# Mutations in an antibody Fv against a Flavobacteriaceae lipocalin-like protein

A methionine closes a run of nonpolar residues along one strand of the target, a lipocalin-like domain-containing protein from Flavobacteriaceae. That strand, a serine-rich strand and nearby polar and charged residues form the site considered here. Every complex described is a computed model, and every binding outcome is a prediction drawn from such models rather than a measurement.

Target sequence: MKKPILFLALASMVAFTNCSKDDDDTDPIVGTWVSESSITPEGGETTTYKDIWIFEEDHTGAYTDTTNGQVNRETDFIWTKTDEGYEVDYAEEGVRNNETFTIGELLGETTLEKGGALIAMKE

Starting Fv: VH: EVQLVQSGAEVKKPGSSVKVSCKASGYTFDRYFIHWVRQAPGQGLEWIGEILTDAGYTNYNQKFKDRATLTVDKSTSTAYMELSSLRSEDTAVYYCARNLFDFIFISIPGIWGQGTLVTVSS VL: DIQMTQSPSSVSASVGDRVTITCKASQGIDYYLAWYQQKPGKSPKLLIYAAGNLQSGVPSRFSDSGSGTDFTLTISSLQPEDFATYFCQQYDELPRTFGGGTKVEIK

Backbone model:
């Protein structure tokens, strides 16, 4: 599997490429999750905020936070599946606190959730 | 100009229900959460819940989940908050607020209606 | 629920003073904090979100700092129109919760 580098995991999002007809051994967390929000002040230009999580099969991942495409913060992370959800342990202090995500659904789209809040959607 | 115009003040008896309206204009109504927040006399703000108008998706503060109902009428760009089984401690100003950001991922009351005083007394 | 504790509950100040208001979260919320201003009889007004993003039309004398659990709002030189009550609000988890407010009064 690829080492955790930003955006290199996009090609690994093919969720059902395993050869087993009855099994999918790819964890549903594996893939790219995106949170995108925009604000346009009256008479001003749009600012777009984007958070991206890339979860890899080897229990690594990468997080990036951008404004208008410009990286603000980024870190690698390690994830662990537990009974409570997906625990994420970020490598760089001060970028983002460790947290636990769960997977949900909204209108047929798969969601990443924390404490009841929608965090991102799977690409 | 984005505006949220709420229905007028109400006086209610304990045990009854109230339904507050919030008519939105000046933006694409179905792209934004509408928050409902209340403020009891002399104290802070309490989040009741939020509704995404296009998806009908709602999140409630668990404190209100059994008594509050958030709805929308897309044809009139109007959001509603209904609170049932009213008690005297439900006396408050009730605000609607449009989310600061479009869509669902960052949920901050951004632009507020003028508020609706609901008084619960016998 | 994440509890937000503001202090002080009130502060008396003069025009030109530097005013600092604190807000403490019961658990880490990273930078997911917003500040609101409310004048008597009016709706709250969003001032700042996400670590220093001033809303359009908010004067630069307003700033915030902090992350994790401890946050401050600073008014660098108080103006007559700044006498109001200020609230913090976390948006890290549901339900959204507010601090109890800090009233800034004329000394």
């Amino acid at each position: 599997m690829k080492k955790p580098i930003l955006f290199l995991a996009l090609a690994s999002m093919v969720a059902f490429t395993n050869c087993s007809k009855d099994d999918d051994d790819t964890d549903p967390i594996v893939g790219t999750w995106v949170s995108e929000s925009s604000i346009t002040p009256e008479g001003g230009e749009t600012t777009t905020y984007k958070d991206i999580w890339i979860f890899e099969e080897d229990h690594t991942g990468a997080y990036t936070d951008t404004t208008n495409g410009q990286v603000n913060r980024e870190t690698d992370f390690i994830w662990t599946k537990t009974d409570e959800g997906y625990e994420v342990d970020y490598a760089e202090e001060g970028v983002r606190n460790n947290e636990t995500f769960t997977i949900g659904e909204l209108l047929g789209e798969t969601t990443l959730e924390k404490g009841g809040a929608l965090i991102a959607m799977k690409e | 100009e984005v505006q949220l115009v709420q229905s007028g003040a109400e006086v209610k008896k304990p045990g009854s229900s109230v339904k507050v309206s919030c008519k939105a204009s000046g933006y694409t109504f179905d792209r934004y959460f509408i928050h409902w927040v209340r403020q009891a006399p002399g104290q802070g703000l309490e989040w009741i819940g939020e509704i995404l108008t296009d998806a009908g998706y709602t999140n409630y503060n668990q404190k209100f989940k059994d008594r509050a109902t958030l709805t929308v009428d897309k044809s009139t760009s109007t959001a509603y908050m209904e609170l049932s089984s009213l008690r005297s401690e439900d006396t408050a100003v009730y605000y609607c607020a449009r989310n600061l950001f479009d869509f669902i991922f960052i949920s901050i009351p951004g632009i507020w209606g003028q508020g609706t005083l609901v008084t619960v007394s016998s | 629920d994440i509890q937000m504790t503001q202090s002080p509950s009130s502060v008396s100040a003069s025009v030109g003073d530097r005013v600092t208001i604190t807000c403490k979260a019961s658990q880490g919320i990273d930078y997911y904090l917003a500040w609101y201003q409310q004048k008597p009889g009016k709706s709250p007004k969003l001032l700042i979100y996400a670590a220093g993003n001033l809303q359009s039309g908010v004067p630069s004398r307003f700033s915030d700092s902090g992350s994790g659990t401890d946050f401050t709002l600073t008014i660098s030189s108080l103006q007559p129109e700044d006498f109001a009550t200020y609230f913090c609000q976390q948006y890290d988890e549901l339900p959204r919760t507010f601090g109890g407010g800090t009233k800034v009064e004329i000394k």

Numbering is sequential along each chain, and binder residues are labelled VH or VL. Each step is compared with the reference, the best design up to that point. In the starting model, CDR-H3 spans both strands, CDR-H2 lies against a group of target leucines, and CDR-L1 supplies hydrogen bonds.

## Step 1: VH Phe101 to Ser and VL Arg96 to Met

Mutating VH Phe101 to Ser and VL Arg96 to Met decreases predicted affinity. In the reference, VH Phe101 of CDR-H3 rests against target Ser37, Ile39 and Tyr49, while VL Arg96 of CDR-L3 only grazes target Ala117. The variant cannot be placed reliably on the target. Loss of the aromatic packing is a plausible cause, although the mutations are not tested separately. Neither is kept.

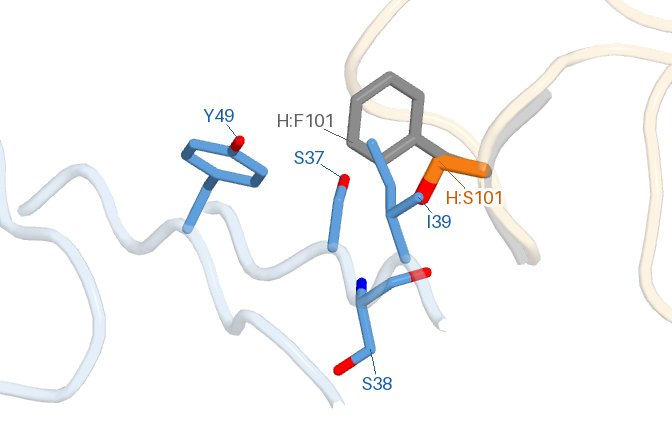
VH Phe101 to Ser, with the old side chain in gray, the new one in orange, and target Ser37, Ser38, Ile39 and Tyr49 in blue. Throughout, dashed lines are the polar contacts of just the one model drawn; some don't hold up in repeat predictions, and the text doesn't count them.

## Step 2: VH Asp102 to Asn

With VH Asp102 to Asn, the Fv is predicted to bind more weakly. This CDR-H3 aspartate sits against target Ser38 and hydrogen-bonds to its backbone through both main chain and side chain. Asparagine is similar in size but lacks the charge and exchanges an acceptor oxygen for a donor group, which may suit this arrangement less well. No dependable model of the variant is available to check that inference, and the aspartate stays.

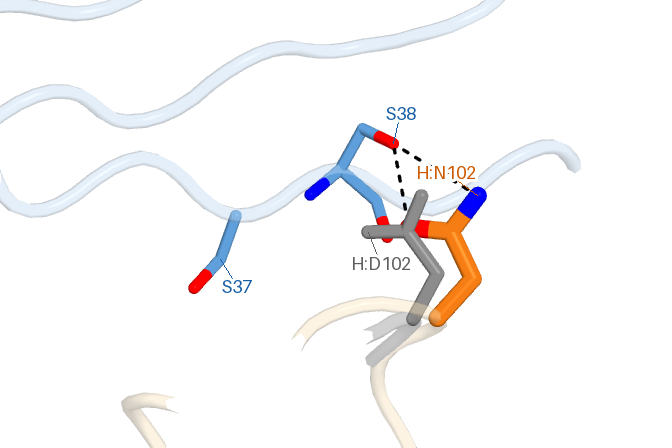
VH Asp102 to Asn beside target Ser37 and Ser38.

## Step 3: VH Phe105 to Thr

VH Phe105 to Thr brings a large predicted loss. The CDR-H3 phenylalanine bridges target Ser35 and Glu36 on one strand and Ile119, Ala120 and Met121 on another. Threonine is probably too short to cover that surface, though the mutant's binding geometry is uncertain. The starting Fv remains the reference.

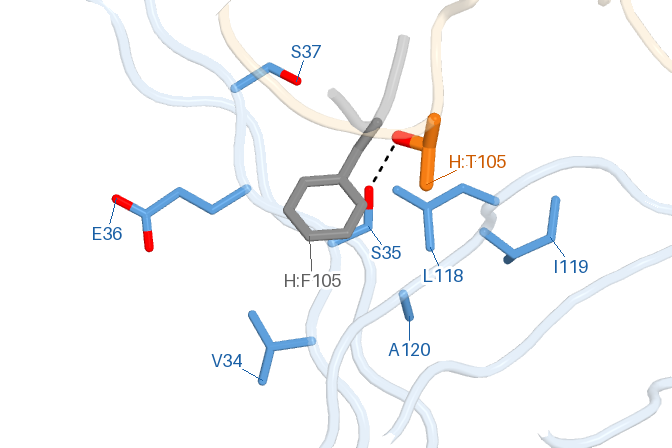
VH Phe105 to Thr among target Val34 through Ser37 and Leu118 through Ala120.

## Step 4: VH Tyr57 to Arg and VL Glu93 to Asp

Combining VH Tyr57 to Arg with VL Glu93 to Asp greatly increases predicted affinity. The CDR-H2 tyrosine lies against target Leu106 and Leu118. Arginine preserves the Leu118 contact and adds a salt bridge to target Glu113 and a hydrogen bond to the backbone of target Gly116. Its aliphatic stem and charged tip suit a nonpolar patch bordered by an acid. Nearby, VH Leu52 now meets target Leu106 and VH Asn59 bonds to the target Gly116 backbone, while VH Asp102 loses its hydrogen bonds to target Ser38.

In CDR-L3, VL Glu93 only brushes target Lys114 and Gly115, and the aspartate makes no persistent contact. The contacts therefore point to the arginine, but no variant isolates it. Both mutations enter the new reference.

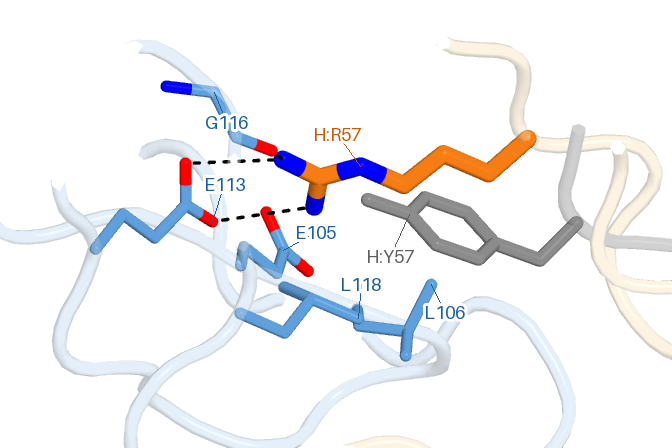
VH Tyr57 to Arg with target Leu106, Glu113, Gly116 and Leu118.

## Step 5: VH Phe105 to Ile and VL Leu94 to Thr

The variant carrying VH Phe105 to Ile and VL Leu94 to Thr underperforms the reference in silico by a wide margin. The reference phenylalanine covers target Ser35 and Leu118 through Met121, and the CDR-L3 leucine lies over target Gly116 and Ala117. Both mutations reduce nonpolar surface, but the variant yields no trustworthy complex and their shares of the loss are unknown. Both are discarded.

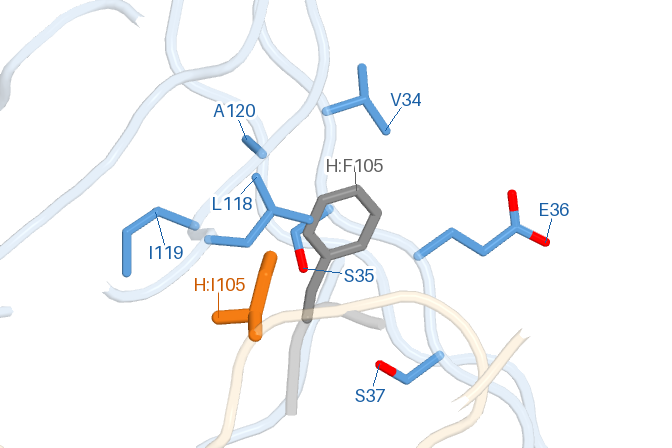
VH Phe105 to Ile near target Ser35, Glu36, Leu118, Ile119 and Ala120.

## Step 6: VL Asn53 to Met

VL Asn53 to Met leaves predicted affinity about the same. The CDR-L2 asparagine hydrogen-bonds to target Tyr49, whereas methionine leans against that residue. Tyrosine offers both a hydroxyl and a ring, so one kind of contact may compensate for the other. The reference keeps asparagine.

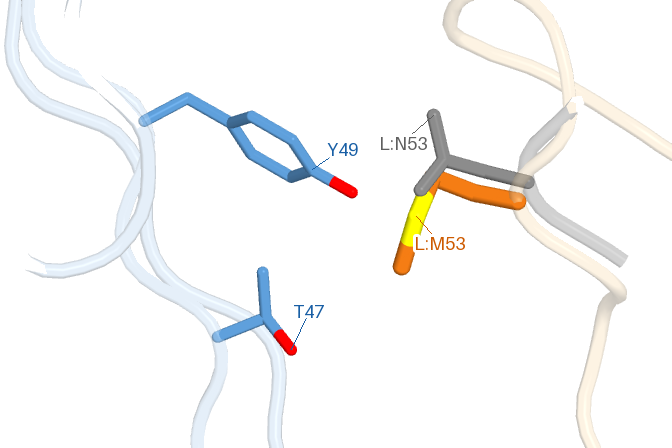
VL Asn53 to Met next to target Thr47 and Tyr49.

## Step 7: VH Ile104 to Phe and VL Arg96 to Phe

Predicted affinity decreases sharply when VH Ile104 to Phe accompanies VL Arg96 to Phe. The CDR-H3 isoleucine contacts target Leu118, while its replacement meets target Met121 and bonds through its backbone to target Ser35. The neighbouring VH Phe105 exchanges target Leu118 and Ile119 for Glu36 and Ser37. VH Phe103 also gains target Leu107 and VH Phe101 loses target Ser38, suggesting a displaced loop. VL position 96 has no stable target contact before or after, so any effect there is probably indirect. Neither mutation is retained.

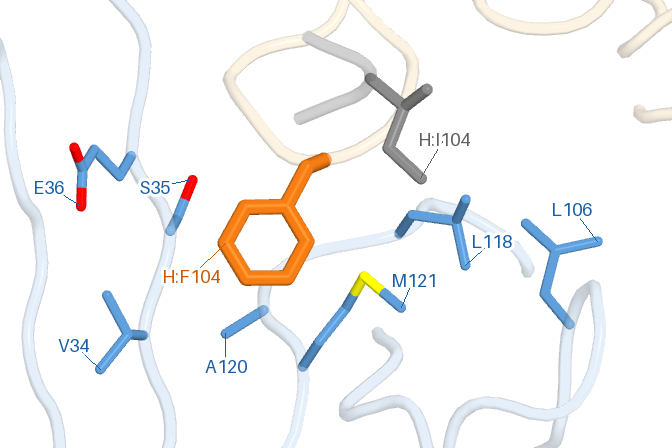
VH Ile104 to Phe with target Ser35, Glu36, Leu106, Leu118 and Met121.

## Step 8: VH Gly56 to Ser

A predicted loss follows VH Gly56 to Ser. The CDR-H2 glycine makes no lasting target contact, and serine only skims target Leu106 and Leu107. Meanwhile, VH Ala55 loses its packing against target Leu107, as does VH Arg57 against target Leu118. Glycine may permit a backbone conformation that seats both neighbours, and it is retained.

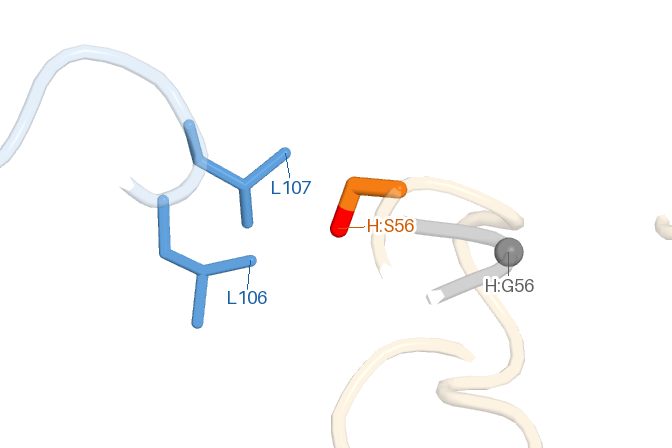
VH Gly56 to Ser alongside target Leu106 and Leu107.

## Step 9: VH Phe105 to Ser

The Fv bearing VH Phe105 to Ser is predicted to bind more weakly. A hydrogen bond to target Ser37 replaces the ring's broad contact with target Ser35 and Leu118 through Met121, and VH Arg57 leaves target Leu118. Elsewhere, VH Ala55 and Phe103 reach target Leu106, and VL Tyr31 bonds to target Tyr63. These additions may soften the loss, but apparently cannot replace the ring. The reference is unchanged.

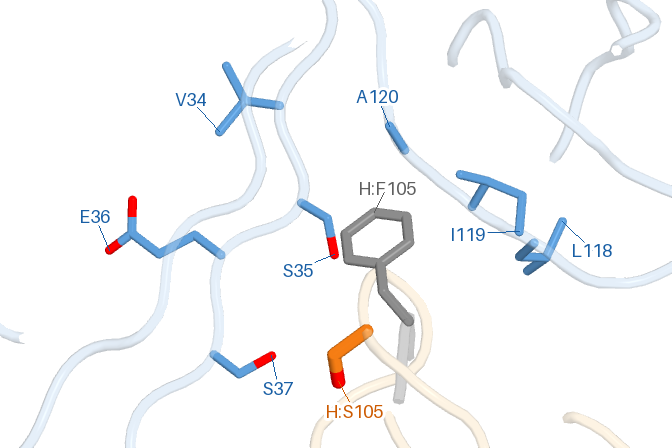
VH Phe105 to Ser amid target Ser35, Ser37 and Leu118 through Ala120.

## Step 10: VH Ile104 to Phe

On its own, VH Ile104 to Phe underperforms in silico. Both side chains touch target Leu118, so the contacts do not explain the difference. The loss is smaller than in step 7, which suggests that VL Arg96 to Phe adds to the penalty there. The mutation is not adopted.

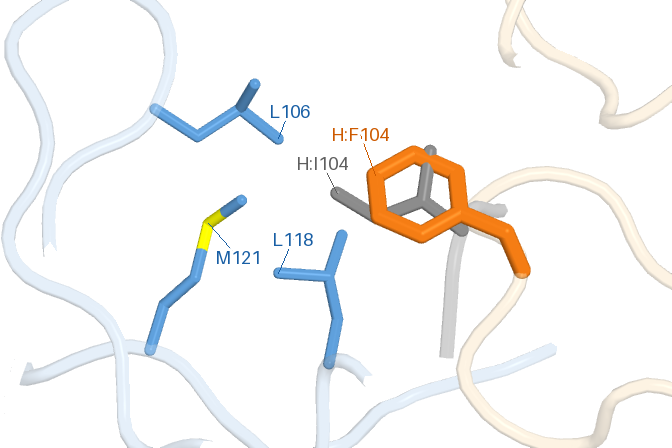
VH Ile104 to Phe beside target Leu106, Leu118 and Met121.

## Step 11: VH Ile104 to Pro

VH Ile104 to Pro produces a predicted gain. Proline rests on target Leu118, as isoleucine and phenylalanine do, so the contact partner again offers no explanation. Its compact ring restricts the backbone and may hold CDR-H3 in a suitable shape, whereas a bulky aromatic group may be harder to accommodate. This variant becomes the reference.

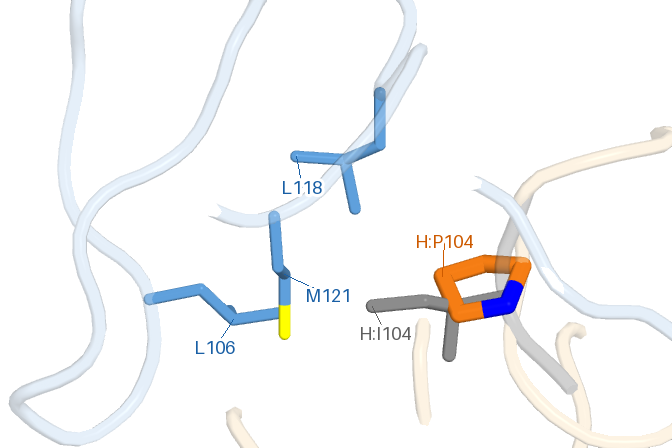
VH Ile104 to Pro beside target Leu106, Leu118 and Met121.

## Step 12: VH Phe103 to Ser

After VH Phe103 to Ser, the Fv is predicted to bind more tightly. The CDR-H3 phenylalanine contacts target Met121. Serine instead sits against target Ser37, hydrogen-bonding to it and to the backbone of target Glu36. A small hydroxyl side chain can approach this polar strand closely, and its bonds appear to outweigh the lost nonpolar contact. The serine is carried into the reference.

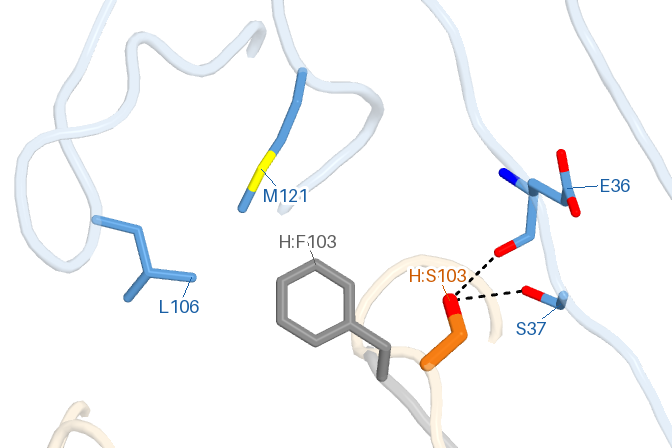
VH Phe103 to Ser with target Glu36, Ser37, Leu106 and Met121.

## Step 13: VH Phe101 to Tyr and VH Ser103 to Lys

Together, VH Phe101 to Tyr and VH Ser103 to Lys give a large predicted loss. Tyrosine keeps the contacts with target Ser37 and Ile39 but gives up Ser38 and Tyr49. Lysine lies against target Glu36 without a salt bridge and forfeits the serine's hydrogen bonds. Packing also disappears between VH Ile106 and target Ser37, VL Tyr49 and target Tyr49, and VL Leu94 and target Gly116. Either larger side chain could be unsettling the interface, and neither is kept.

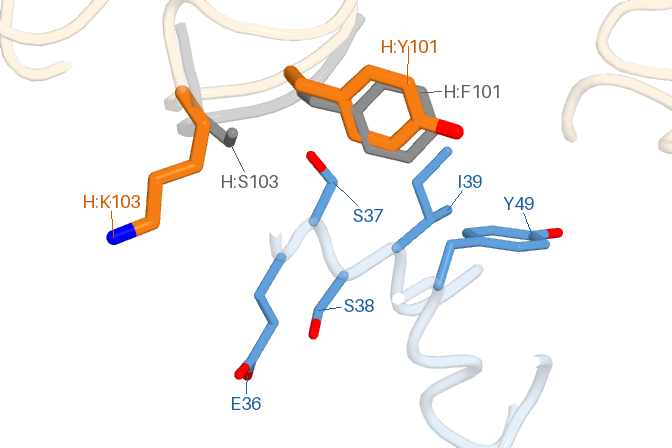
VH Phe101 to Tyr and VH Ser103 to Lys with target Glu36 through Ile39 and Tyr49.

## Step 14: VH Phe105 to His

Mutating VH Phe105 to His decreases predicted affinity steeply. The reference ring covers target Ser35 and Leu118 through Met121, while the mutant's placement remains unresolved. Histidine is aromatic but smaller and more polar, so this surface seems to favor hydrophobic bulk as well as a flat shape. Phenylalanine stays.

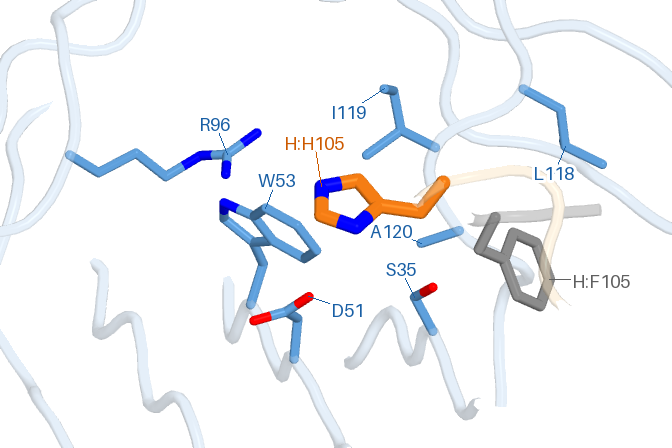
VH Phe105 to His among target Ser35, Asp51, Trp53, Arg96 and Leu118 through Ala120.

## Step 15: VL Asp93 to Ser

VL Asp93 to Ser performs on a par with the reference in silico. Neither residue engages the target consistently, which fits a tolerant CDR-L3 position. The hydrogen bond from VH Asn59 to the target Gly116 backbone disappears without evident cost. The aspartate is retained.

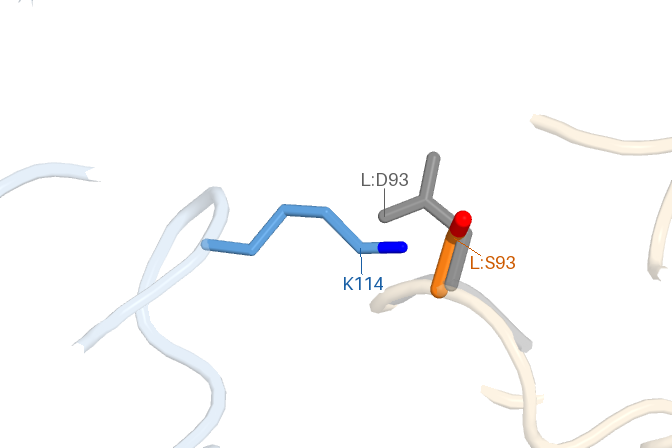
VL Asp93 to Ser near target Lys114.

## The resulting design

The best design of the series is the step 12 variant, which is predicted to bind far more tightly than the starting Fv and has a confidently modelled interface. It carries VH Tyr57 to Arg, VH Phe103 to Ser, VH Ile104 to Pro and VL Glu93 to Asp.

Final Fv: VH: EVQLVQSGAEVKKPGSSVKVSCKASGYTFDRYFIHWVRQAPGQGLEWIGEILTDAGRTNYNQKFKDRATLTVDKSTSTAYMELSSLRSEDTAVYYCARNLFDSPFISIPGIWGQGTLVTVSS VL: DIQMTQSPSSVSASVGDRVTITCKASQGIDYYLAWYQQKPGKSPKLLIYAAGNLQSGVPSRFSDSGSGTDFTLTISSLQPEDFATYFCQQYDDLPRTFGGGTKVEIK

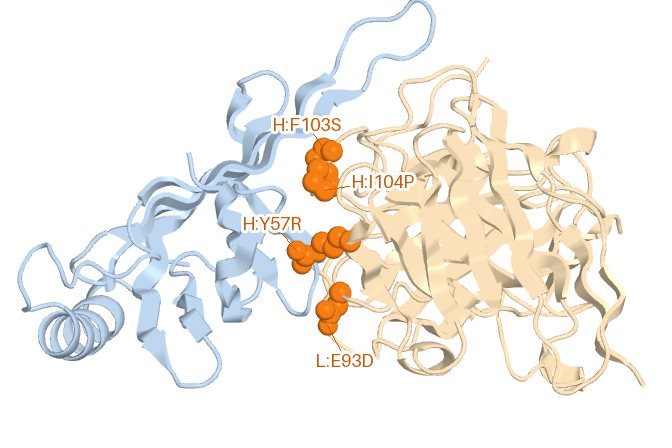
The final complex, with the target in pale blue, the Fv in pale orange and the side chains that differ from the start as orange spheres.

## What the predictions favor

The predictions favor a CDR-H3 that combines broad hydrophobic rings with compact residues between them. Phenylalanine at VH 105, over target Leu118 through Met121, has the clearest support. Phenylalanine also appears preferred at VH 101, against target Ile39 and Tyr49, although it is only replaced alongside other mutations. Between them, serine at VH 103 bonds to the polar strand and proline at VH 104 rests on target Leu118.

In CDR-H2, the models favor glycine at VH 56 and, on the evidence of a paired mutation, arginine at VH 57 reaching target Glu113. CDR-L1 contributes polar contacts with target Asp65, Arg73, Arg96 and Asn97, though their importance is untested. VL 53 and VL 93 tolerate the alternatives tried.

The predictions argue against smaller or more polar residues at VH 105, phenylalanine at VH 104, large side chains at VH 103 and, at least in the starting context, asparagine at VH 102. Replacing VL Leu94 or VL Arg96 also calls for caution, since every paired variant that does so shows a predicted loss.